Mutating an antibody Fv against an acetyltransferase

The target is an acetyltransferase, or possibly one domain of it. Its site combines exposed strands, neighboring loops and a helical patch, with many charged side chains.

Target sequence: MFLQHKGTNELVEILDMATLYDPCQKRVMGRSHAGEEMQEPESYLKFEMAFPSGESLPLCWIDPDYRVREKSGKELTYKG

Starting Fv: VH: QVQLVQSGAEVKKPGASVKVSCKASGYTFTSHAIHWVRQAPGQGLEWMGYILIRSGIAKYNEKFKGKATMTSDTSASTAYMELSSLRSDDTAVYYCARELRRQLGFAYWGQGTTVTVSS VL: DIVMTQSPSTLSASVGDRVTITCKASQSVNILLAWYQQKPGKAPKLLISDATKLQSGVPSRFSGSGSGTEFTLTISSLQPDDFATYFCQQGYSLPDTFGQGTKLEIK

Predicted complex (target, then binder):
């Protein structure tokens, strides 16, 4: 899966999907595809990432308390 | 040069509240989180939580839910942490910190704010 | 919560010695471990990120190693400026947690 870094617009290949889906993990290992050479994996902050379409990540990937916010009627998509 | 400058020391009585400020400069304040870390006298470091500045969403260590409230004022480039219903075991130095983007670690720290709770 | 346990709690050594501080995690933290130095009355200073990556401005006598559950901070030739307390910190799983600290005393 590829995500986009909001600050740089670089495409980042996600190397561990289980980490991405776990809201208790604030970082995910990824590899930038910004150049011609293979980049070294780095740990990316999920709240700095979006889908390549520009859509925000699901709140349930970022916020351990998303079910509390869902019951309150708040938006389930992280907008950060 | 990233800089975090905190408000001055506070002496409070049990039951009172305190609001600590952390003014940021040298970077785009809204693009980062601000973390809060406490250190009781002679003790280690304890992570309290963070606030995502752009969204205002705060995440708390369960130990501090109901005790701490994290907010920010983006126009002042300032994060705040309020502690309510103070007790003597809330006596500590409270730090704000900002982490690195691409590696784990708090690279930038405020100077610390000493909060003393005594009768 | 992931418990981080440092050893030793206090370490006495002479200038020029090689010193080693160990940090053990109660479960795997992958490489998401940082090391800090703290002097009395001062905020912590980040030394090492991602278990092994030396931070800018930190002397090359500092190094980190390990992954998973066991990590080591090494000072290859102790200097007078290295008198401080050292903390490890995991950021793999919330809440972030710190080790209890290792006080390094210069003989």
């Amino acid at each position: 899966m590829f995500l986009q870094h909001k600050g740089t617009n670089e495409l980042v290949e996600i190397l561990d999907m289980a980490t991405l889906y776990d809201p208790c993990q604030k970082r995910v290992m990824g590899r930038s595809h910004a150049g011609e050479e293979m980049q070294e994996p780095e740990s990316y902050l999920k709240f700095e990432m979006a889908f390549p379409s520009g859509e925000s990540l699901p709140l349930c990937w970022i916020d351990p308390d998303y079910r509390v916010r869902e019951k309150s009627g708040k938006e389930l998509t992280y907008k950060g | 040069q990233v800089q975090l400058v905190q408000s001055g020391a506070e002496v409070k009585k049990p039951g009172a509240s305190v609001k600590v400020s952390c003014k940021a400069s040298g970077y785009t304040f809204t693009s980062h989180a601000i973390h809060w870390v406490r250190q009781a006298p002679g003790q280690g470091l304890e992570w309290m939580g963070y606030i995502l500045i752009r969204s205002g969403i705060a995440k708390y260590n369960e130990k501090f839910k109901g005790k701490a409230t994290m907010t920010s004022d983006t126009s002042a480039s300032t994060a705040y942490m309020e502690l309510s219903s103070l007790r003597s075991d809330d006596t500590a130095v409270y730090y704000c910190a900002r982490e690195l983007r691409r590696q784990l670690g708090f690279a930038y720290w405020g100077q610390g704010t000493t909060v003393t709770v005594s009768s | 919560d992931i418990v981080m346990t440092q050893s030793p709690s206090t370490l006495s050594a002479s200038v020029g010695d090689r010193v080693t501080i160990t940090c053990k995690a109660s479960q795997s933290v992958n490489i998401l471990l940082a090391w800090y130095q703290q002097k009395p009355g001062k905020a912590p200073k980040l030394l090492i990120s991602d278990a092994t990556k030396l931070q800018s401005g930190v002397p090359s006598r500092f190094s980190g190693s390990g992954s998973g559950t066991e990590f080591t901070l090494t000072i290859s030739s102790l200097q007078p400026d290295d008198f401080a307390t050292y903390f490890c910190q995991q950021g793999y799983s919330l809440p972030d947690t710190f080790g209890q600290g290792t006080k390094l005393e210069i003989k």

Antibody residues carry H: or L: for the heavy or light chain, target residues have no prefix, and numbering is sequential along each chain. At the start, CDR-H3 lies against R27 and the strand from E42 to L45, CDR-L3 meets C24 to K26, and CDR-H2 reaches F47 and Y78. All structures and binding changes here are computed from predicted interfaces, not measured. Each variant is made from and compared with the reference, the best design so far.

We begin with H:R101S, replacing an arginine that packs against E48, forms a salt bridge with it and hydrogen-bonds to R27 through its backbone. What this does, basically, is boost predicted binding, so it becomes the reference. Serine keeps the R27 bond, hydrogen-bonds to E48 and pairs backbones with L45, while H:H32 also reaches E48. The smaller side chain probably lets the loop settle against the strand.

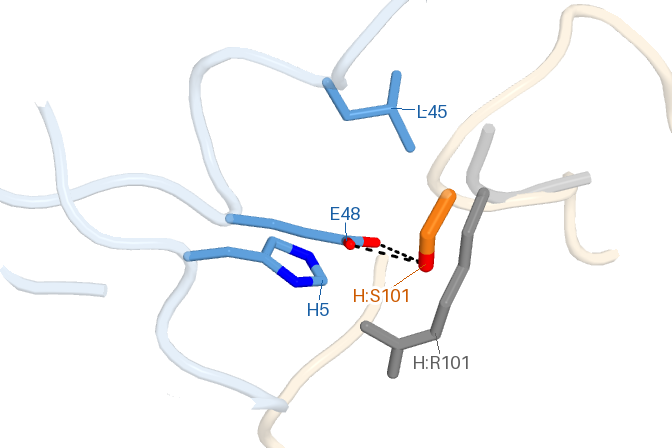
H:R101S near H5, L45 and E48, with the old side chain gray, the new one orange and target residues blue. Here and below, any dashes link polar atoms that lie close in one sampled model; some don't hold up in repeat predictions, and the text doesn't count them.

H:L52Y/S101R changes a leucine resting on F47 and Y78, and the serine bonded to L45 and E48. Now, when it comes to this pair, predicted binding gets far worse. Tyrosine keeps the leucine's partners, but arginine loses the L45 backbone bond, a likely part of the cost.

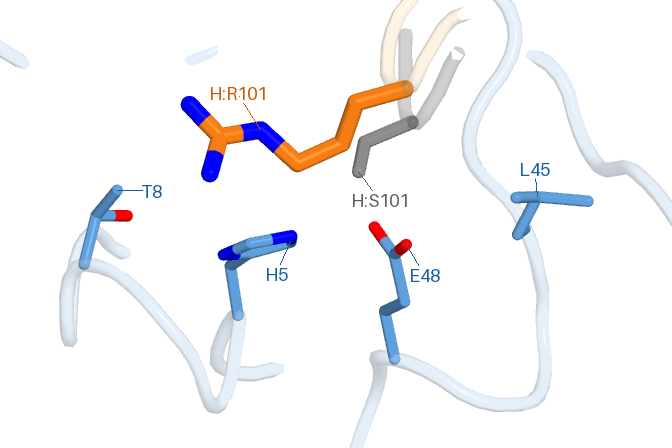
H:S101R with H5, T8, L45 and E48.

H:R102G/G105T replaces an arginine that engages E10, E42, S43 and Y44, and a glycine grazing R27. The pair is strongly unfavorable for modelled binding, and the Fv cannot be placed reliably. Losing the arginine's salt bridges is a plausible cause, though threonine could also strain the loop.

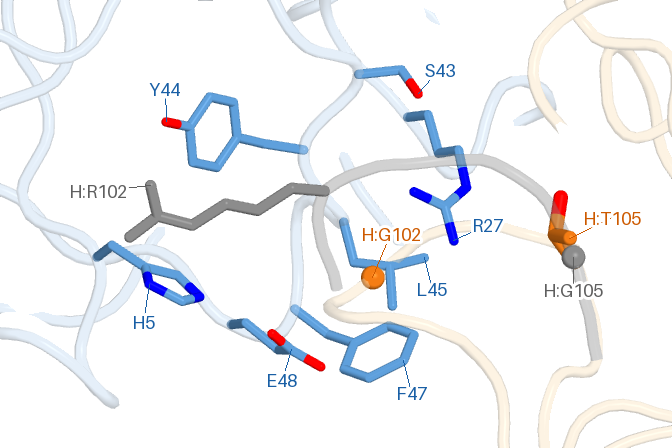
H:R102G/G105T laid onto the earlier design's pose, near R27, S43, Y44 and L45.

H:S55L/S101R with L:S93T/L94W alters serines that brush Y78 and C24, the serine bonded to L45, and a leucine that packs and pairs backbones with C24. What these do is sharply reduce predicted binding. No trustworthy arrangement emerges, so contacts cannot apportion the blame.

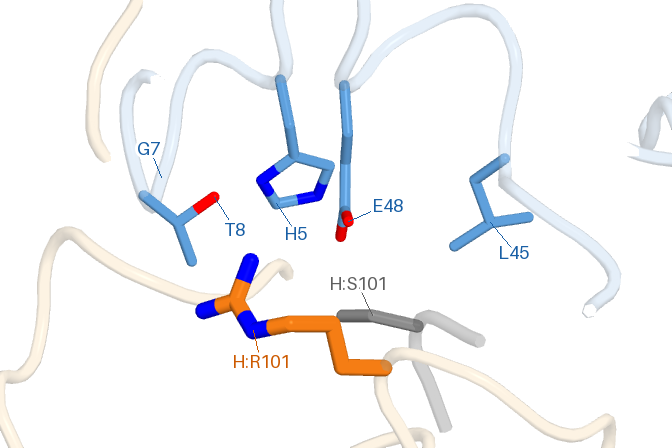
H:S101R among H5, G7, T8, L45 and E48.

H:L104N/L:S93R replaces a leucine lying against R27 and the serine that brushes C24. With these, predicted binding gets better, and both are carried forward. H:N104 makes a backbone hydrogen bond to S43, while L:R93 packs against C24 and forms a salt bridge with D22. Reaching that acid looks useful, but neither mutation is tested alone.

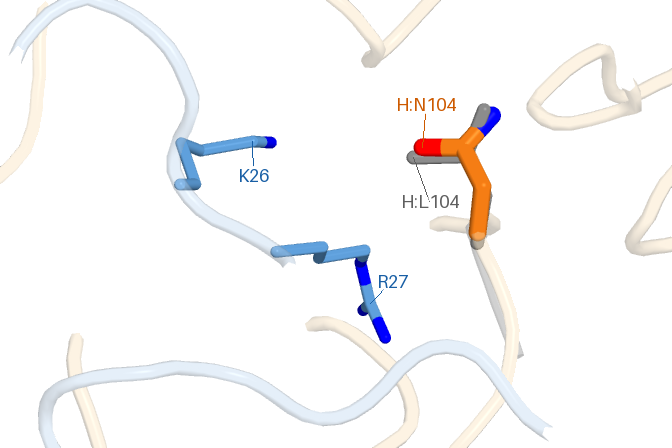
H:L104N beside K26 and R27.

H:L52M/L100N changes the leucine on F47 and another whose backbone bonds to R27. The combination is unfavorable for predicted binding. Methionine adds I62 and Y78 to its contacts and asparagine keeps the R27 bond, while H:R102 loses a hydrogen bond to T8. These changes do not clearly explain the decline.

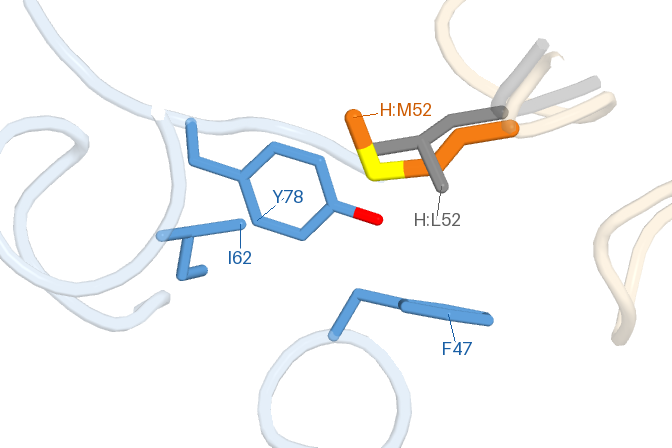
H:L52M with F47, I62 and Y78.

H:L52R/L100M/S101R with L:R93F replaces residues contacting F47, R27, L45 and D22, respectively. What this set does is greatly reduce expected binding, leaving the placement uncertain. Phenylalanine cannot form the D22 salt bridge, and arginine may sit poorly beside the F47 ring, but the causes cannot be separated.

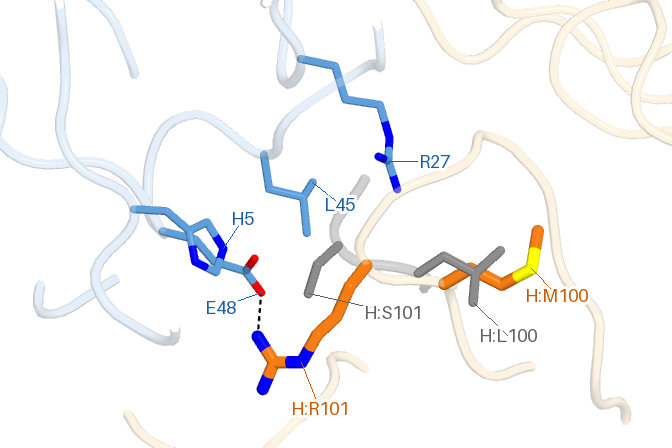
H:L100M/S101R near H5, R27, L45 and E48.

H:N104D/L:Y92M changes the asparagine bonded to S43 and a tyrosine that both packs against and hydrogen-bonds to Q25. Here, computed binding gets much worse. Aspartate only skims R27 and S43, methionine keeps the Q25 packing without the hydrogen bond, and L:L94 stops packing against C24. Lost polar contacts on either chain could be responsible.

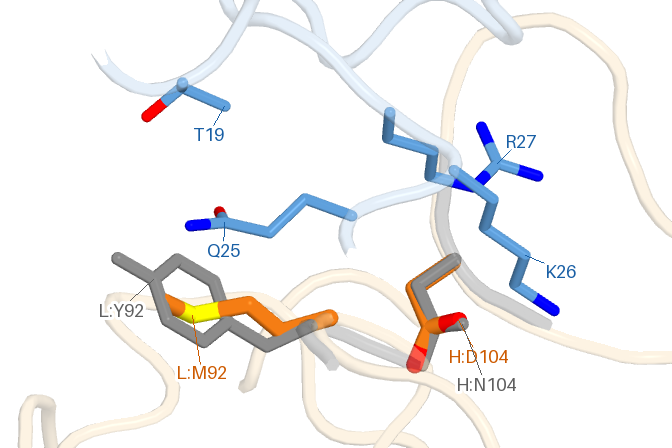
L:Y92M and H:N104D with T19, Q25, K26 and R27.

H:L52F/E99D/L100R/S101T alters the leucines contacting F47 and R27, the serine on L45, and a glutamate with salt bridges to K26 and R27. This is highly unfavorable for predicted binding. The other new residues keep their main partners, but aspartate loses the salt bridges and lies near the like-charged E48, and H:R102 loses its backbone pairing with S43. Aspartate may simply be too short for the glutamate's job.

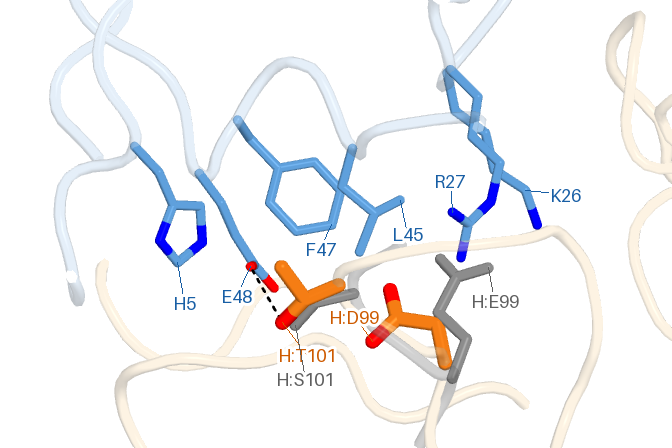
H:E99D/S101T near K26, R27, L45 and E48.

H:R102I with L:L32I/Y92F/D96P replaces the arginine on E10 and E42, a leucine on R27, the tyrosine on Q25 and an aspartate paired with K26. What they do together is cut predicted binding severely, with no dependable structure to inspect. The new side chains can supply neither the salt bridges nor the tyrosine hydroxyl, which probably matters.

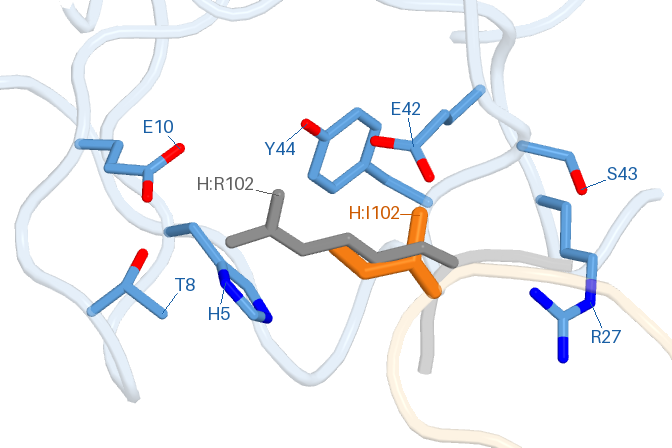
H:R102I laid onto the earlier design's pose, near T8, E10, E42 and Y44.

H:A33S/I57L/S101R/Q103L changes an alanine on F47, an isoleucine loosely touching L59, D63 and R69, the serine on L45, and a glutamine whose backbone bonds to R27 and S43. When it comes to this variant, modelled binding gets far worse. F47 packing persists and H:L57 rests against D63 and R69, but H:R101 loses the L45 bond and H:L103 the S43 bond. The restored E48 salt bridge apparently cannot compensate.

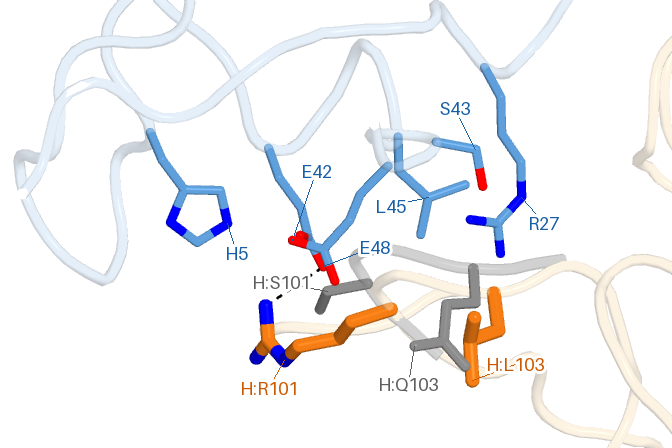
H:S101R/Q103L near R27, S43, L45 and E48.

H:A33S/Q103L/N104A with L:R93K replaces that alanine and glutamine, the asparagine bonded to S43 and the arginine paired with D22. The set is strongly unfavorable for computed binding. Serine still meets F47, and lysine holds D22 and C24 while adding Q25. Both H:L103 and H:A104 lose their S43 bonds, making CDR-H3 the likelier source of trouble.

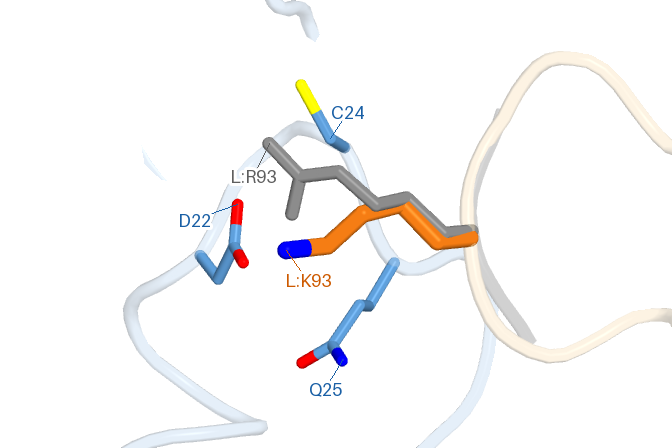
L:R93K with D22, C24 and Q25.

H:L52I/I57L/K59D with L:R93K changes the leucine on F47, the isoleucine near D63, a lysine that rests on P64 and pairs with D65, and the arginine on D22. What this combination does is boost predicted binding, and it becomes the reference. H:I52 stays on F47, joined by H:Y50, and H:L57 packs against D63. L:K93 keeps the salt bridge and adds Q25. Better packing may outweigh the awkward charges, since H:D59 sits near D63 and D65, and H:R54 near K6. No single mutation can take the credit.

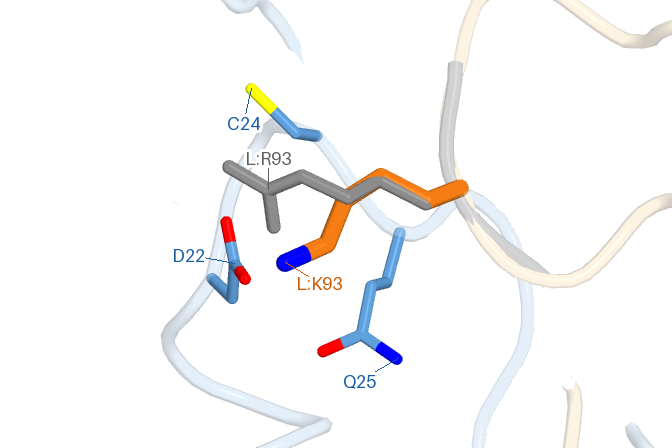
L:R93K beside D22, C24 and Q25.

H:Q103S/L:K93N replaces the glutamine, now bonded through its backbone to R27 alone, and the lysine on D22, C24 and Q25. Predicted binding stays about where it was, and the reference stands. Asparagine gives up the salt bridge, while H:S103 and H:N104 gain backbone bonds to S43. The gain and loss may cancel.

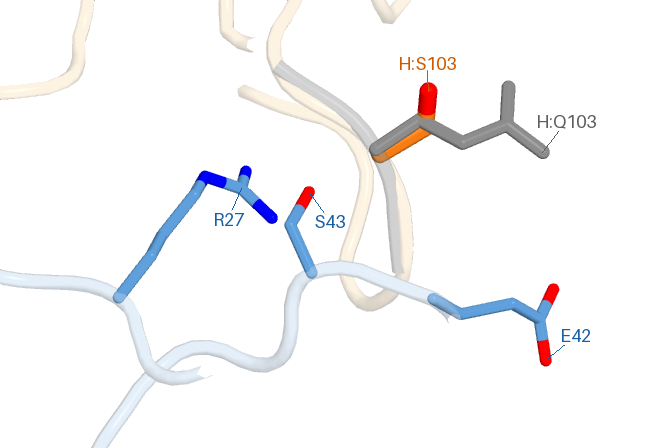
H:Q103S with R27, E42 and S43.

H:S55Y enlarges a serine that now rests against Y78. It is roughly neutral for predicted binding and is not kept. Tyrosine reaches L59 as well as Y78, but H:Y50 trades F47 for K26, so packing seems to be redistributed with little net benefit.

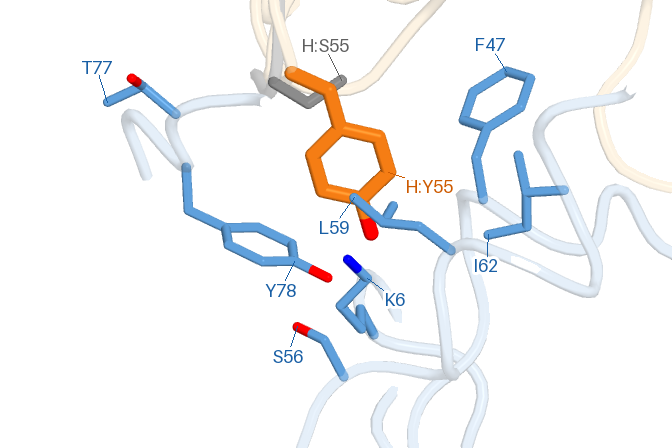
H:S55Y near F47, L59, I62 and Y78.

H:S101R/Q103S changes the serine bonded to L45 and E48 and the glutamine bonded to R27. What the pair does, basically, is reduce predicted binding. Both positions still bond to R27, but arginine again gains the E48 salt bridge and loses the L45 backbone bond. Since H:Q103S is tolerated alongside L:K93N, arginine is the likelier cause.

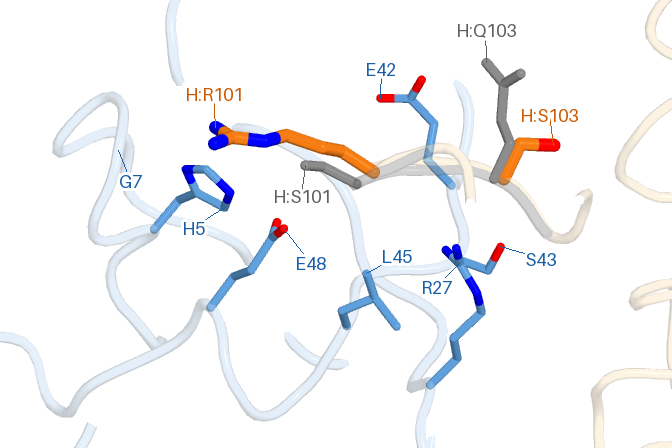
H:S101R/Q103S near R27, S43, L45 and E48.

H:L100G/Q103L/N104A with L:I31T replaces the leucine and glutamine whose backbones hold R27, an asparagine now only grazing R27 and S43, and an isoleucine brushing M29. With these, expected binding gets much worse. The R27 bonds survive, alanine remains marginal and threonine makes no lasting contact. However, H:S101 and H:R102 lose their backbone pairing with L45 and S43, suggesting that the mutations disturb the loop's shape.

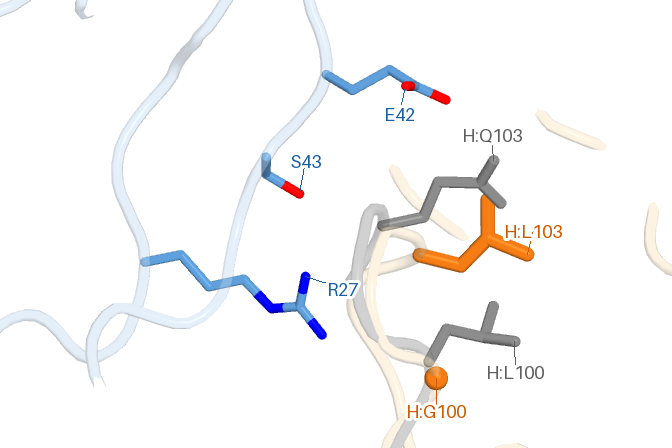
H:L100G/Q103L with R27, E42 and S43.

H:R54L/L:K53I replaces an arginine lying on Y78 and G80 near K6, and a lysine skimming P41 and E42. This is about neutral for modelled binding, so the reference is unchanged. Leucine packs against K79 and G80, and isoleucine has no stable partner. Relief of the K6 repulsion may offset leaving Y78, or these positions may contribute little.

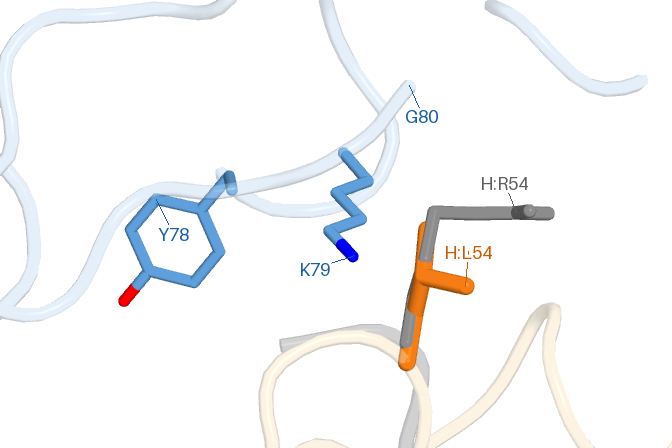
H:R54L beside Y78, K79 and G80.

The best design overall carries H:L52I/I57L/K59D/R101S/L104N and L:S93K. It is predicted to bind far better than the starting Fv, with a confidently modelled interface.

Its sequence: VH: QVQLVQSGAEVKKPGASVKVSCKASGYTFTSHAIHWVRQAPGQGLEWMGYIIIRSGLADYNEKFKGKATMTSDTSASTAYMELSSLRSDDTAVYYCARELSRQNGFAYWGQGTTVTVSS VL: DIVMTQSPSTLSASVGDRVTITCKASQSVNILLAWYQQKPGKAPKLLISDATKLQSGVPSRFSGSGSGTEFTLTISSLQPDDFATYFCQQGYKLPDTFGQGTKLEIK

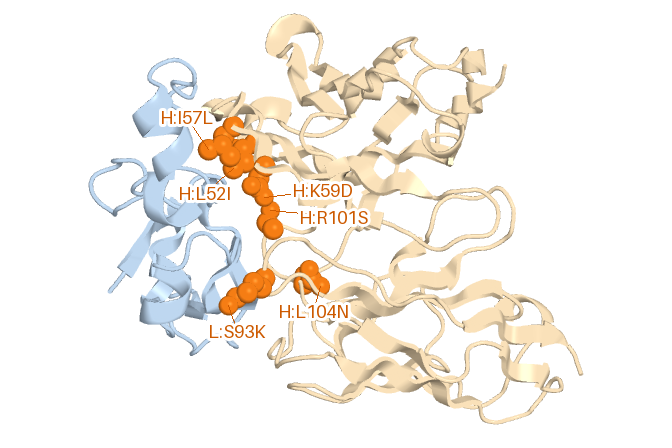
The whole final complex, with the target pale blue, the binder pale orange and side chains that differ from the start as orange spheres.

What the predictions favor most is a CDR-H3 whose backbone pairs with S43 and L45 while holding R27. That goes with a small polar serine at H:101, flanked by long charged side chains: H:E99 for K26 and R27, and H:R102 for E10, E42 and Y44. On the light chain, the favored design keeps L:Y92 hydrogen-bonded to Q25, L:L94 against C24 and L:D96 paired with K26. Lysine or arginine at L:93 suits D22, though that salt bridge appears replaceable. Around F47, the predictions favor compact nonpolar packing from H:A33, H:Y50 and isoleucine or leucine at H:52, while H:54, H:55 and L:53 tolerate the substitutions tried.

The predictions argue against arginine at H:101, even when it gains a salt bridge. They also disfavor variants that shorten H:E99, remove H:R102, put leucine at H:103 or place long or aromatic side chains at H:52, although those warnings all rest on combined mutations. The recurring thing to avoid is a side-chain change that costs CDR-H3 its backbone fit along the target's strand.